Nanobody substitutions at the LptC interface

The target is the LPS export ABC transporter protein LptC from Flavobacteriaceae.

Target sequence: MKIKFFSLIGILLLVSSCKTYTVPVESFKKQMTESDSGQLKTVEINHPGFYSQSNSNRNLNYEANSIKSIEVFDKKGNKVKLENSPKLEMRITKKDGKKNILLFDTVIVQNDTLKGARSRLIQNLTREIALIDIEKIEIQDSGKVYEYQ

Starting nanobody, numbered sequentially along the chain: QVQLVESGGGSVQAGGSLRLSCAASGRTSSIRLMAWFRQAPGKERENVAVIRFTPFPPYYAESVKGRFTISRDNAKNTVYLQMNSLKPEDTAVYYCAAISSRNKSAGDPDDYDYWGQGTQVTVSS

A model of the two together, with the target as the first chain:
């Protein structure tokens, strides 16, 4: 019951029982712009429950950043190292109060601008957000069963 | 294996337009993205435009933004490069290329698995 209900509710909301982490904007910029770690690379994931463009069933091809892990803070202020994965979601709160949810492994930083996608399935659902307009960055494991292939 | 065949190259006066085509055949379902590169005499091959399925819009080099448009016809397995407002500095051999492997960067020519033979574009003053 708990896992199934959290999966259904987690699609709609970031649930308080899911671990939510924060990362300061300048720390995020530094980590995403170091050397080649923020470069997009071709990847493939097993995407259960949705049709595939290739009709090969449940595999999804896209480009993801190549960062291995990101340092973040838990609710107690402790540093935590999150491994990059297709399960991670970002919530970005802008200084004007607007919120954007992006798929973490699609996010890069270029020219003081955060760029990322809201969907791997729907083309052009992307966002570009100037770092200076960001108040808060949160990262959460969605709990979905995605694996790099 | 994938074969890529370019067409549509030629000579045109500055300000003119050309449309390049790249027909893909073979194991086209393995293609993850396609791109156009160009190489002018004495210069290294450079990325011009990239088209991908999801989620990102096409990429364009700064030198061609607003003038060139990459597009795809999935039914024909063909990618196009519409080149408008052509300048003499656009003169080059244009190559169609494809990535079918994982862990590859679209901006790096060495990461491309398949290349066409190239088609010459010449823009005169």
């Amino acid at each position: 019951m708990k896992i199934k209900f959290f999966s259904l509710i987690g699609i709609l909301l970031l649930v308080s029982s899911c671990k939510t982490y924060t990362v300061p904007v300048e720390s995020f910029k530094k980590q995403m712009t170091e050397s080649d770690s923020g470069q997009l690379k071709t990847v493939e994931i097993n995407h259960p429950g949705f049709y595939s463009q290739s009709n090969s069933n449940r595999n999804l091809n896209y480009e993801a950043n190549s960062i291995k892990s990101i340092e973040v803070f838990d609710k107690k202020g402790n540093k935590v190292k999150l491994e990059n994965s297709p399960k991670l979601e970002m919530r970005i709160t802008k200084k004007d109060g607007k919120k954007n949810i992006l798929l973490f492994d699609t996010v890069i930083v270029q020219n003081d601008t955060l760029k990322g996608a809201r969907s791997r399935l729907i083309q052009n659902l992307t966002r570009e957000i100037a770092l200076i307009d960001i108040e808060k960055i949160e990262i959460q494991d969605s709990g979905k069963v995605y694996e790099y292939q | 294996q994938v074969q890529l065949v370019e067409s549509g190259g030629g000579s045109v006066q500055a300000g003119g337009s050309l449309r390049l085509s790249c027909a893909a055949s073979g194991r086209t379902s393995s293609i993850r993205l396609m791109a156009w590169f160009r190489q002018a005499p004495g210069k290294e091959r450079e990325n011009v435009a990239v088209i991908r399925f999801t989620p990102f819009p096409p990429y364009y080099a700064e030198s061609v933004k607003g003038r060139f448009t990459i597009s795809r016809d999935n039914a024909k397995n063909t990618v196009y490069l519409q080149m408008n407002s052509l300048k003499p500095e656009d003169t080059a051999v244009y190559y169609c290329a494809a990535i079918s492997s994982r862990n590859k960067s679209a901006g790096d020519p060495d990461d491309y698995d398949y290349w066409g033979q190239g088609t010459q574009v010449t823009v005169s003053s």

Every structure and effect described here comes from computational prediction, and none is measured.

1. What do R32K and L33N in CDR1, with R102I in CDR3, do to the starting nanobody? Prediction: Computed binding goes down. Lys32 keeps the salt bridge to target Glu44, but Asn33 only grazes target Glu63, where leucine packs. Ile102 trades arginine's contacts with target Glu44 and Gln149 for packing on Val43. Either loss could contribute.

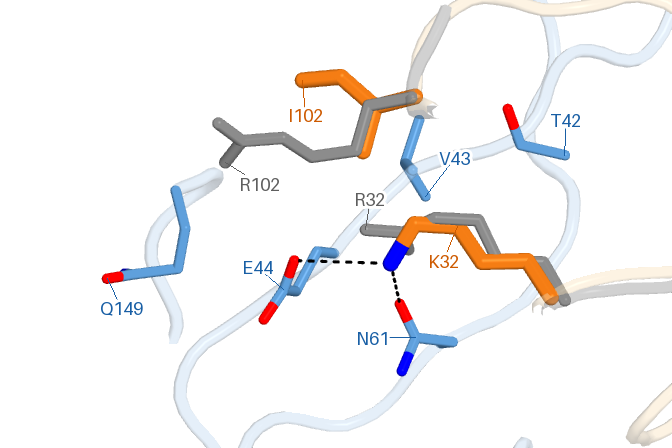
R32K and R102I near target Val43, Glu44 and Gln149, with old side chains gray, new ones orange and target residues blue. The close-ups each come from a single predicted structure, whose polar contacts are dashed; the text follows the consensus of the predictions, so the two can differ.

2. How do R52S and F56L in CDR2 fare? Prediction: The pair is strongly disfavored by the calculation, and no reliable pose emerges. In the starting design, Arg52 forms a salt bridge with target Glu63, while Phe56 rests against target Leu40, Thr106 and Thr126. The smaller replacements may fall short of these partners.

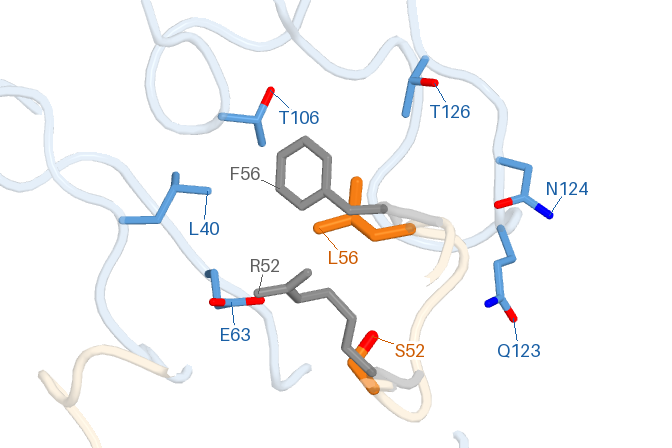
R52S and F56L laid onto the earlier pose, near target Leu40, Glu63 and Thr106.

3. What follows from T54W in CDR2 with N103Y in CDR3? Prediction: The modelled interaction gets much weaker. Thr54 normally hydrogen bonds to the backbone of target Arg120, and Asn103 pairs its backbone with target Thr42. Large rings might crowd these close approaches, but the variant cannot be placed well enough to tell.

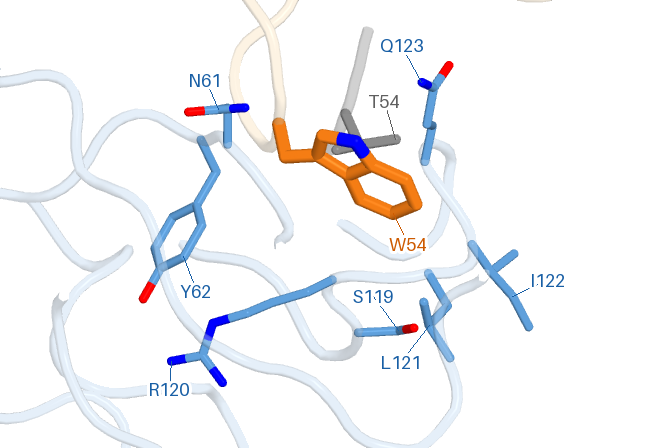
T54W beside target Ser119, Arg120 and Gln123.

4. What does K104W in CDR3 do alone? Prediction: It is expected to give a far weaker binder, with no dependable pose. Lys104 bonds to target Thr42 through its backbone, which tryptophan also has, so the contacts do not explain the loss directly. The bulky ring may disturb the loop's shape.

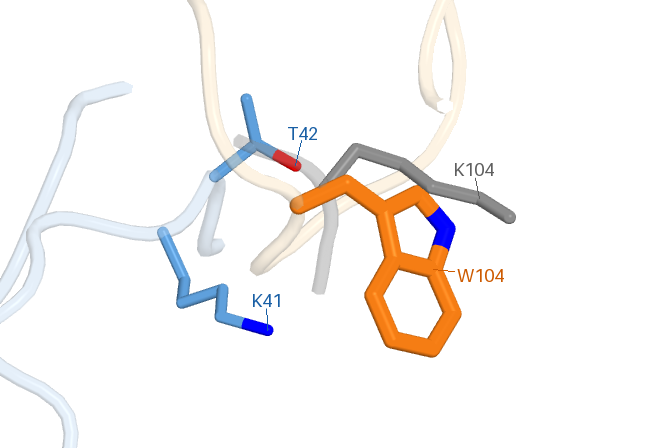
K104W laid onto the earlier pose, beside target Lys41 and Thr42.

5. How does the design respond to I99N, R102Q and S105L in CDR3? Prediction: Computed binding goes down sharply, and the pose becomes uncertain. Beforehand, Ile99 brushes target Thr42, Arg102 lies against target Glu44 and Gln149, and Ser105 hydrogen bonds to target Gln39. Removing the charge or the hydroxyl could matter, though the effects cannot be separated.

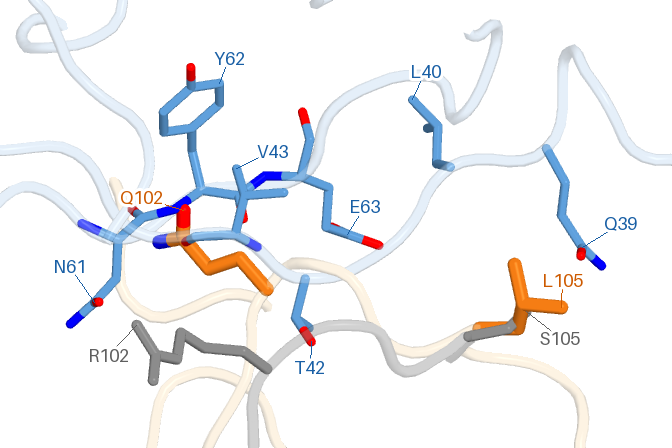
R102Q and S105L laid onto the earlier pose, near target Gln39, Thr42 and Val43.

6. What is the effect of R32N in CDR1? Prediction: It is predicted to be strongly deleterious. Arg32 packs against target Thr42, pairs with the charge of Glu44 and hydrogen bonds to Asn61. Short, neutral asparagine probably cannot span these target residues, although no trustworthy pose is available to check.

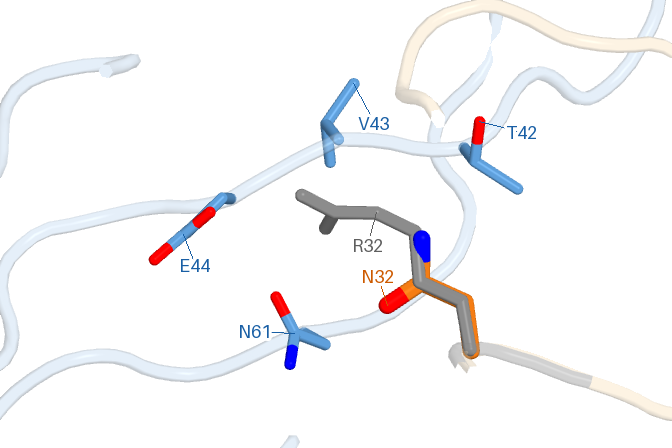
R32N laid onto the earlier pose, near target Thr42, Glu44 and Asn61.

7. What about R32Q at the same position? Prediction: The modelled interaction gets weaker. Gln32, longer than asparagine, still reaches target Thr42 and hydrogen bonds to Asn61. It lacks the salt bridge to target Glu44, which suggests that the charge is useful in the starting design.

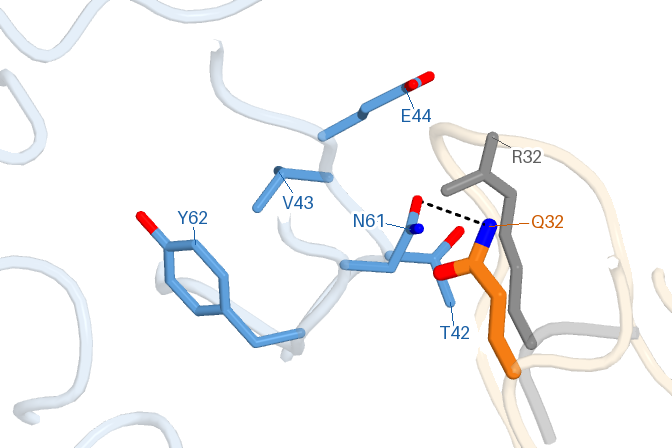
R32Q with target Thr42, Glu44 and Asn61.

8. And how does R32L compare with the starting design? Prediction: It is disfavored by the calculation. Leu32 sits against target Thr42 and Asn61 but offers neither arginine's salt bridge nor its hydrogen bond. Binder Phe53 also loses its backbone bond to target Gln123, and extra packing by binder Phe56 apparently does not compensate.

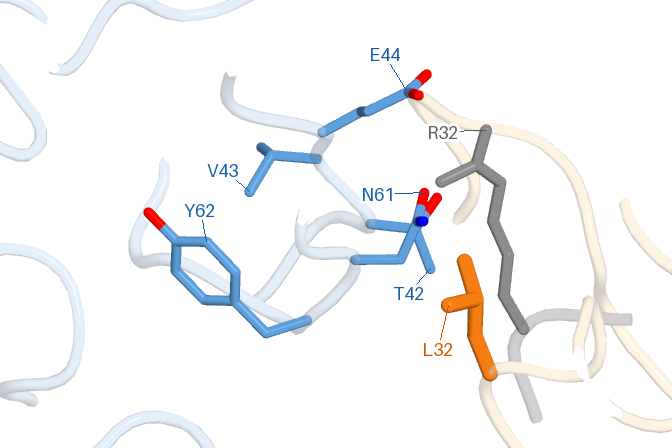
R32L with target Thr42, Glu44 and Asn61.

9. What comes of R52Y and F56Y in CDR2 with N103S in CDR3? Prediction: This is expected to be a much weaker binder, and its placement is unresolved. Tyr52 cannot reproduce arginine's salt bridge with target Glu63. That is a plausible cause, but the round does not isolate it from the other substitutions.

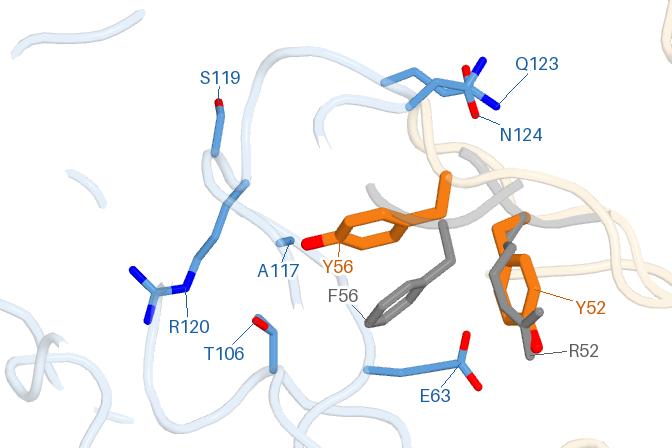
R52Y and F56Y laid onto the earlier pose, near target Glu63 and Thr106.

10. How do R52W and F53D in CDR2 fare with N103D in CDR3? Prediction: Computed binding goes down, and the nanobody docks differently. Position 52 leaves target Glu63 for Lys95 and Ile132, while Asp53 finds no lasting partner. Asp103 gives up the backbone pairing with target Thr42 and forms a salt bridge with target Lys98, close to the like charge of Asp96. This arrangement seems a poorer match.

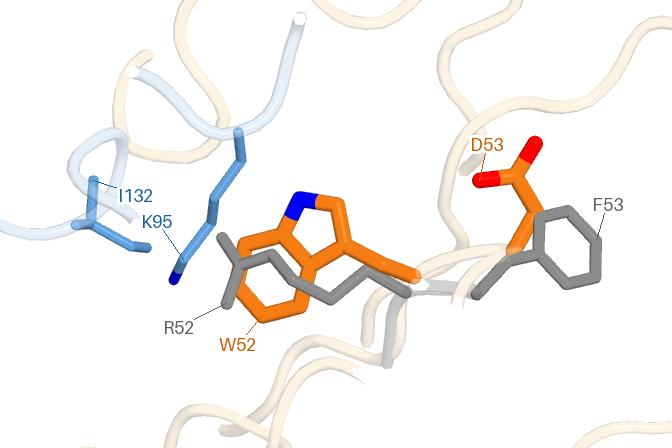
R52W and F53D with target Lys95 and Ile132, the old binder laid onto the new pose.

11. What happens with R32V in CDR1 plus P55H and F56Y in CDR2? Prediction: The modelled interaction gets stronger, and the variant carrying all three becomes the current lead. In a shifted pose, His55 hydrogen bonds to the backbone of target Thr106 and extends proline's packing on Ala117 to Thr106, Lys115, Gly116 and Thr126. Tyr56 stays against target Leu40 and Thr106, adds Glu63 and Ile108, and bonds to the Glu63 backbone, presumably through its hydroxyl. Val32 lies against target Thr42, Asn61 and Tyr62. Binder Arg102 takes over the salt bridge to target Glu44, which may make Arg32 dispensable. No substitution can be credited alone here.

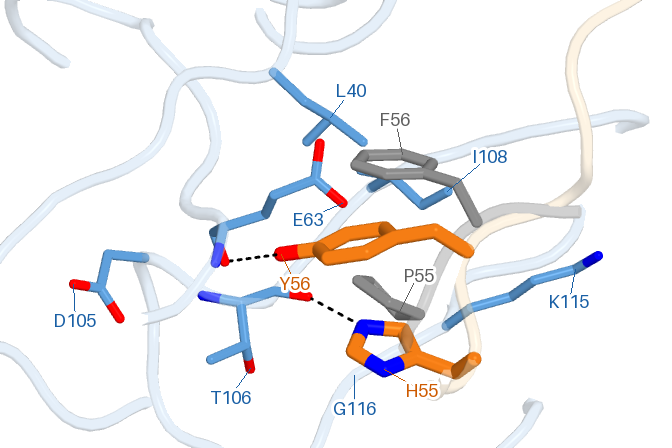
P55H and F56Y near target Glu63, Thr106 and Lys115, the old binder laid onto the new pose.

12. What does H55P, restoring the CDR2 proline, do to the current lead? Prediction: The reversal is predicted to be deleterious. Pro55 touches target Thr106 and Ala117 but loses the hydrogen bond and the reach to Lys115, Gly116 and Thr126. This isolates a contribution from His55, probably because its ring can both pack and donate a hydrogen bond.

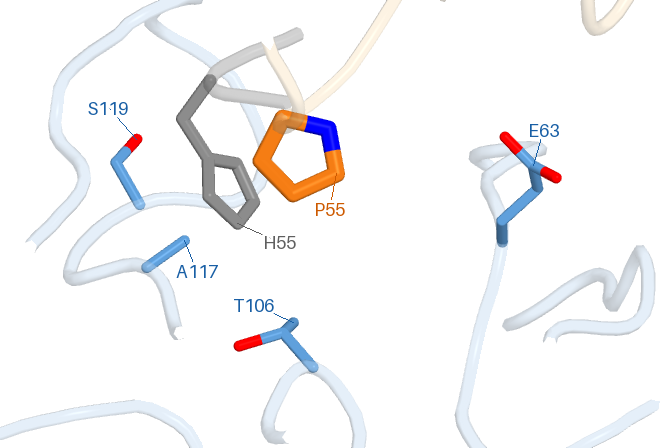
H55P near target Thr106 and Ala117, the old binder laid onto the new pose.

13. How does R52K in CDR2 fare? Prediction: Computed binding goes down steeply, leaving no reliable pose. In the current lead, Arg52 packs against target Leu40 and Glu63 and forms a salt bridge with the latter. Lysine keeps the charge, so arginine's length or its flat guanidinium group appears to matter too.

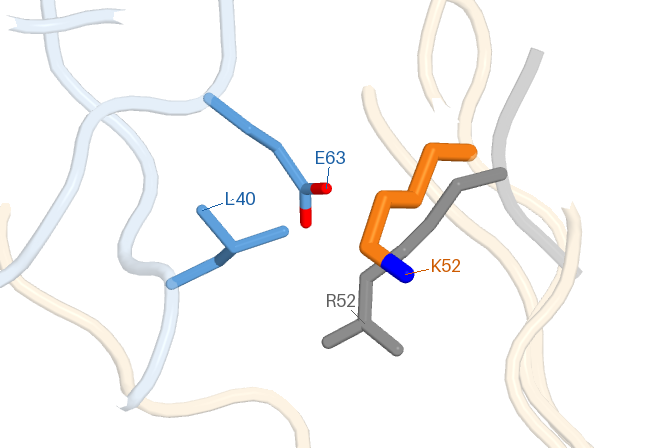
R52K beside target Leu40 and Glu63.

14. What is the effect of F53R in CDR2 with S105R in CDR3? Prediction: The pair is favored by the calculation and joins the current lead. Phe53 and Ser105 make only glancing contact by this stage. Arg53 hydrogen bonds to the backbone of target Ser119, Ile122 and Gln123. Arg105 bonds to target Gln39 and Ser66 and lies against Lys41 despite their like charges. Long hydrogen bond donors seem to suit these polar sites, though the share of each substitution is unknown.

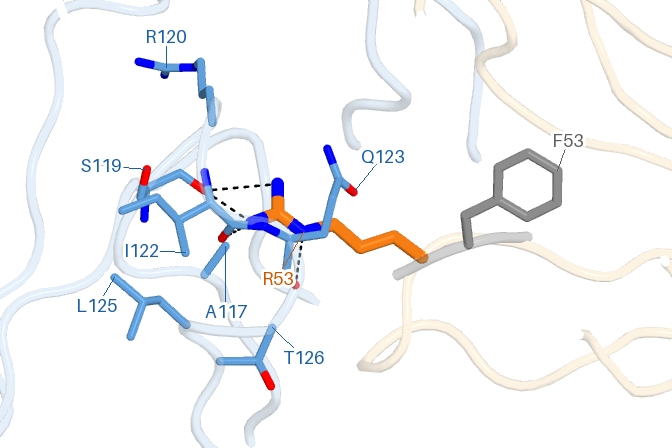
F53R with target Ser119, Ile122 and Gln123.

15. What follows from H55F and P57Y in CDR2 with R102V in CDR3? Prediction: The variant is expected to be a weaker binder. The pose shifts, and Phe55 finds packing but cannot make histidine's bond to target Thr106. Val102 loses the salt bridge to target Glu44, and binder Tyr56 loses its bond to target Glu63. Position 57 moves from target Gln110 to a hydrogen bond with Glu128, apparently too little to offset those losses.

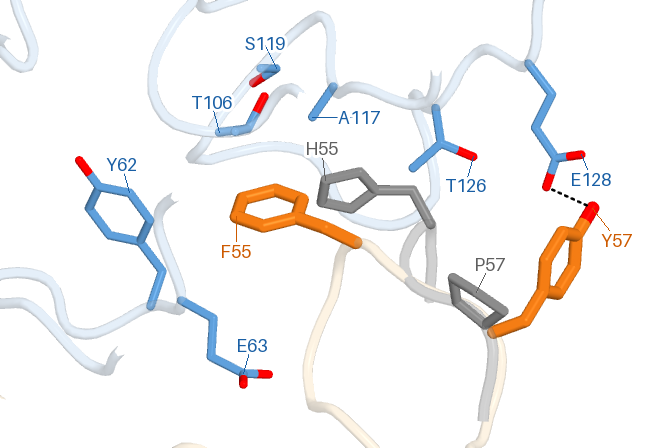
H55F and P57Y near target Thr106, Ala117 and Glu128, the old binder laid onto the new pose.

16. What does R52I in CDR2 do? Prediction: It is predicted to be highly deleterious, with no credible placement on the target. Isoleucine is hydrophobic, which might suit target Leu40, but it has neither the reach nor the charge that Arg52 seems to need for target Glu63.

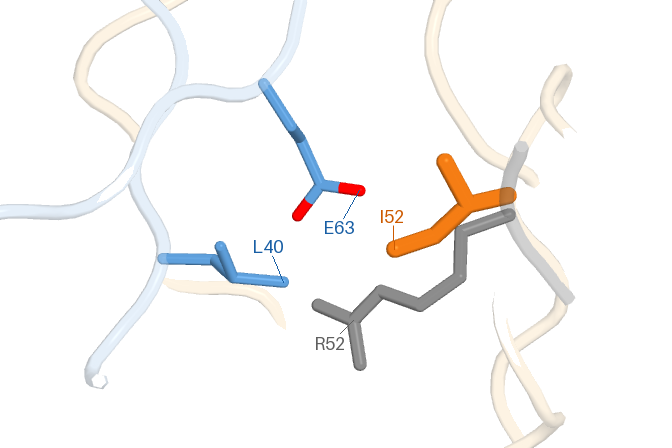
R52I laid onto the earlier pose, beside target Leu40 and Glu63.

17. How does the current lead respond to T54L in CDR2? Prediction: Computed binding goes up, and the substitution is kept. Thr54 only skims target Thr126, whereas Leu54 packs against target Gln123 and bonds to it through the binder's backbone. Binder His55 regains contact with target Thr106 and Ala117, although binder Arg53 loses its bond to target Ser119 and its packing on Gln123. Leucine may seat the loop more snugly.

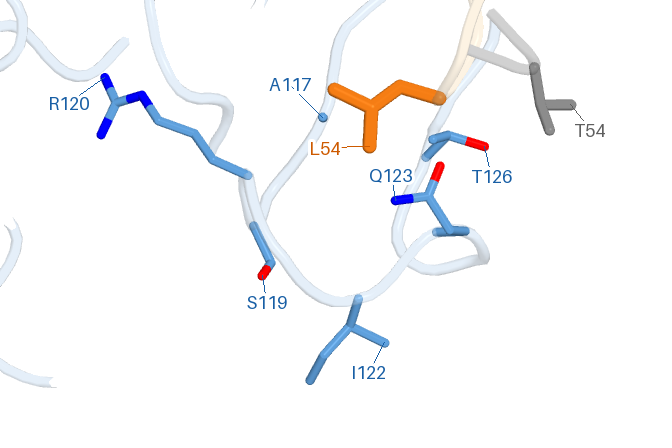
T54L near target Ala117, Gln123 and Thr126.

18. What comes of L54K with H55T in CDR2? Prediction: The modelled interaction gets weaker. Lys54 has only a light touch on target Gln123, and the smaller Thr55 keeps just the packing on target Gly116, without the bond to Thr106. Binder Tyr56 also loses its hold on target Glu63, suggesting that the loosening spreads along the loop.

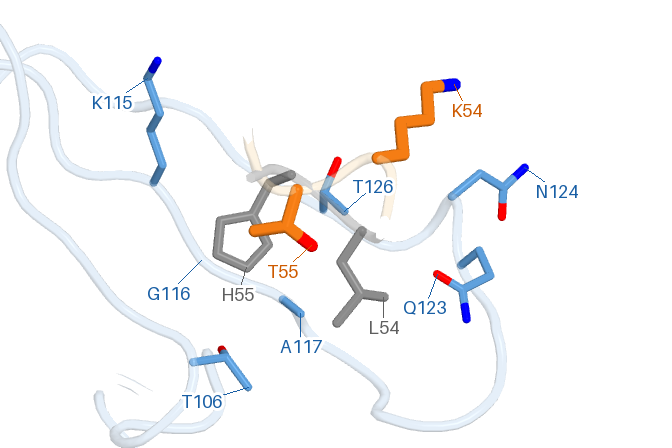
L54K and H55T near target Thr106, Gly116 and Gln123.

The best design is the lead from round 17, carrying R32V, F53R, T54L, P55H, F56Y and S105R. Its interface is modelled with confidence, and it is expected to be a far stronger binder than the starting nanobody.

Final sequence: QVQLVESGGGSVQAGGSLRLSCAASGRTSSIVLMAWFRQAPGKERENVAVIRRLHYPPYYAESVKGRFTISRDNAKNTVYLQMNSLKPEDTAVYYCAAISSRNKRAGDPDDYDYWGQGTQVTVSS

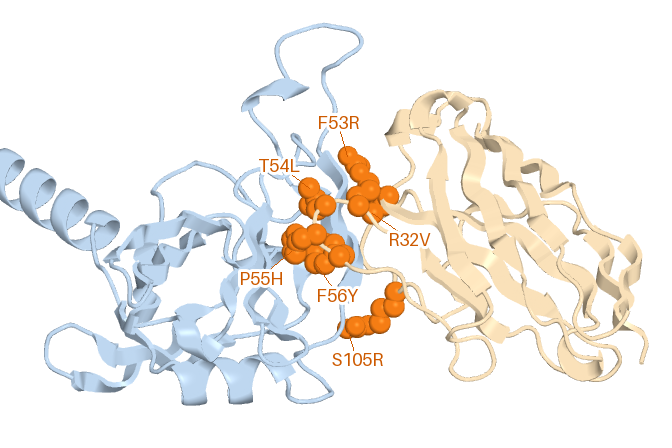
The whole final complex, with the target pale blue, the binder pale orange and the side chains that differ from the start as orange spheres.

What does this target want from a binder? In CDR2, the predictions favor arginine at 52 against target Glu63 and Leu40, and histidine at 55, where it both packs and bonds to the backbone of target Thr106. Leucine at 54, against target Gln123, is also supported by a single substitution. Tyr56, an aromatic able to bond to the target's backbone, and the long donors Arg53 and Arg105 are favored only as parts of combinations, and Arg53 is not among the main contacts of the final model.

In CDR3, the favored designs hold target Thr42 through the backbones of binder Ser101, Asn103 and Lys104. They also keep an arginine paired with target Glu44, first from binder position 32 and later from 102. In the later arrangement, a compact valine is accommodated at 32, next to binder Leu33 on target Glu63.

The predictions argue against replacing binder Arg52, even with lysine, placing tryptophan at 104, or removing Arg32 from the starting design with no other change. They also disfavor variants that give up histidine's blend of packing and hydrogen bonding at 55.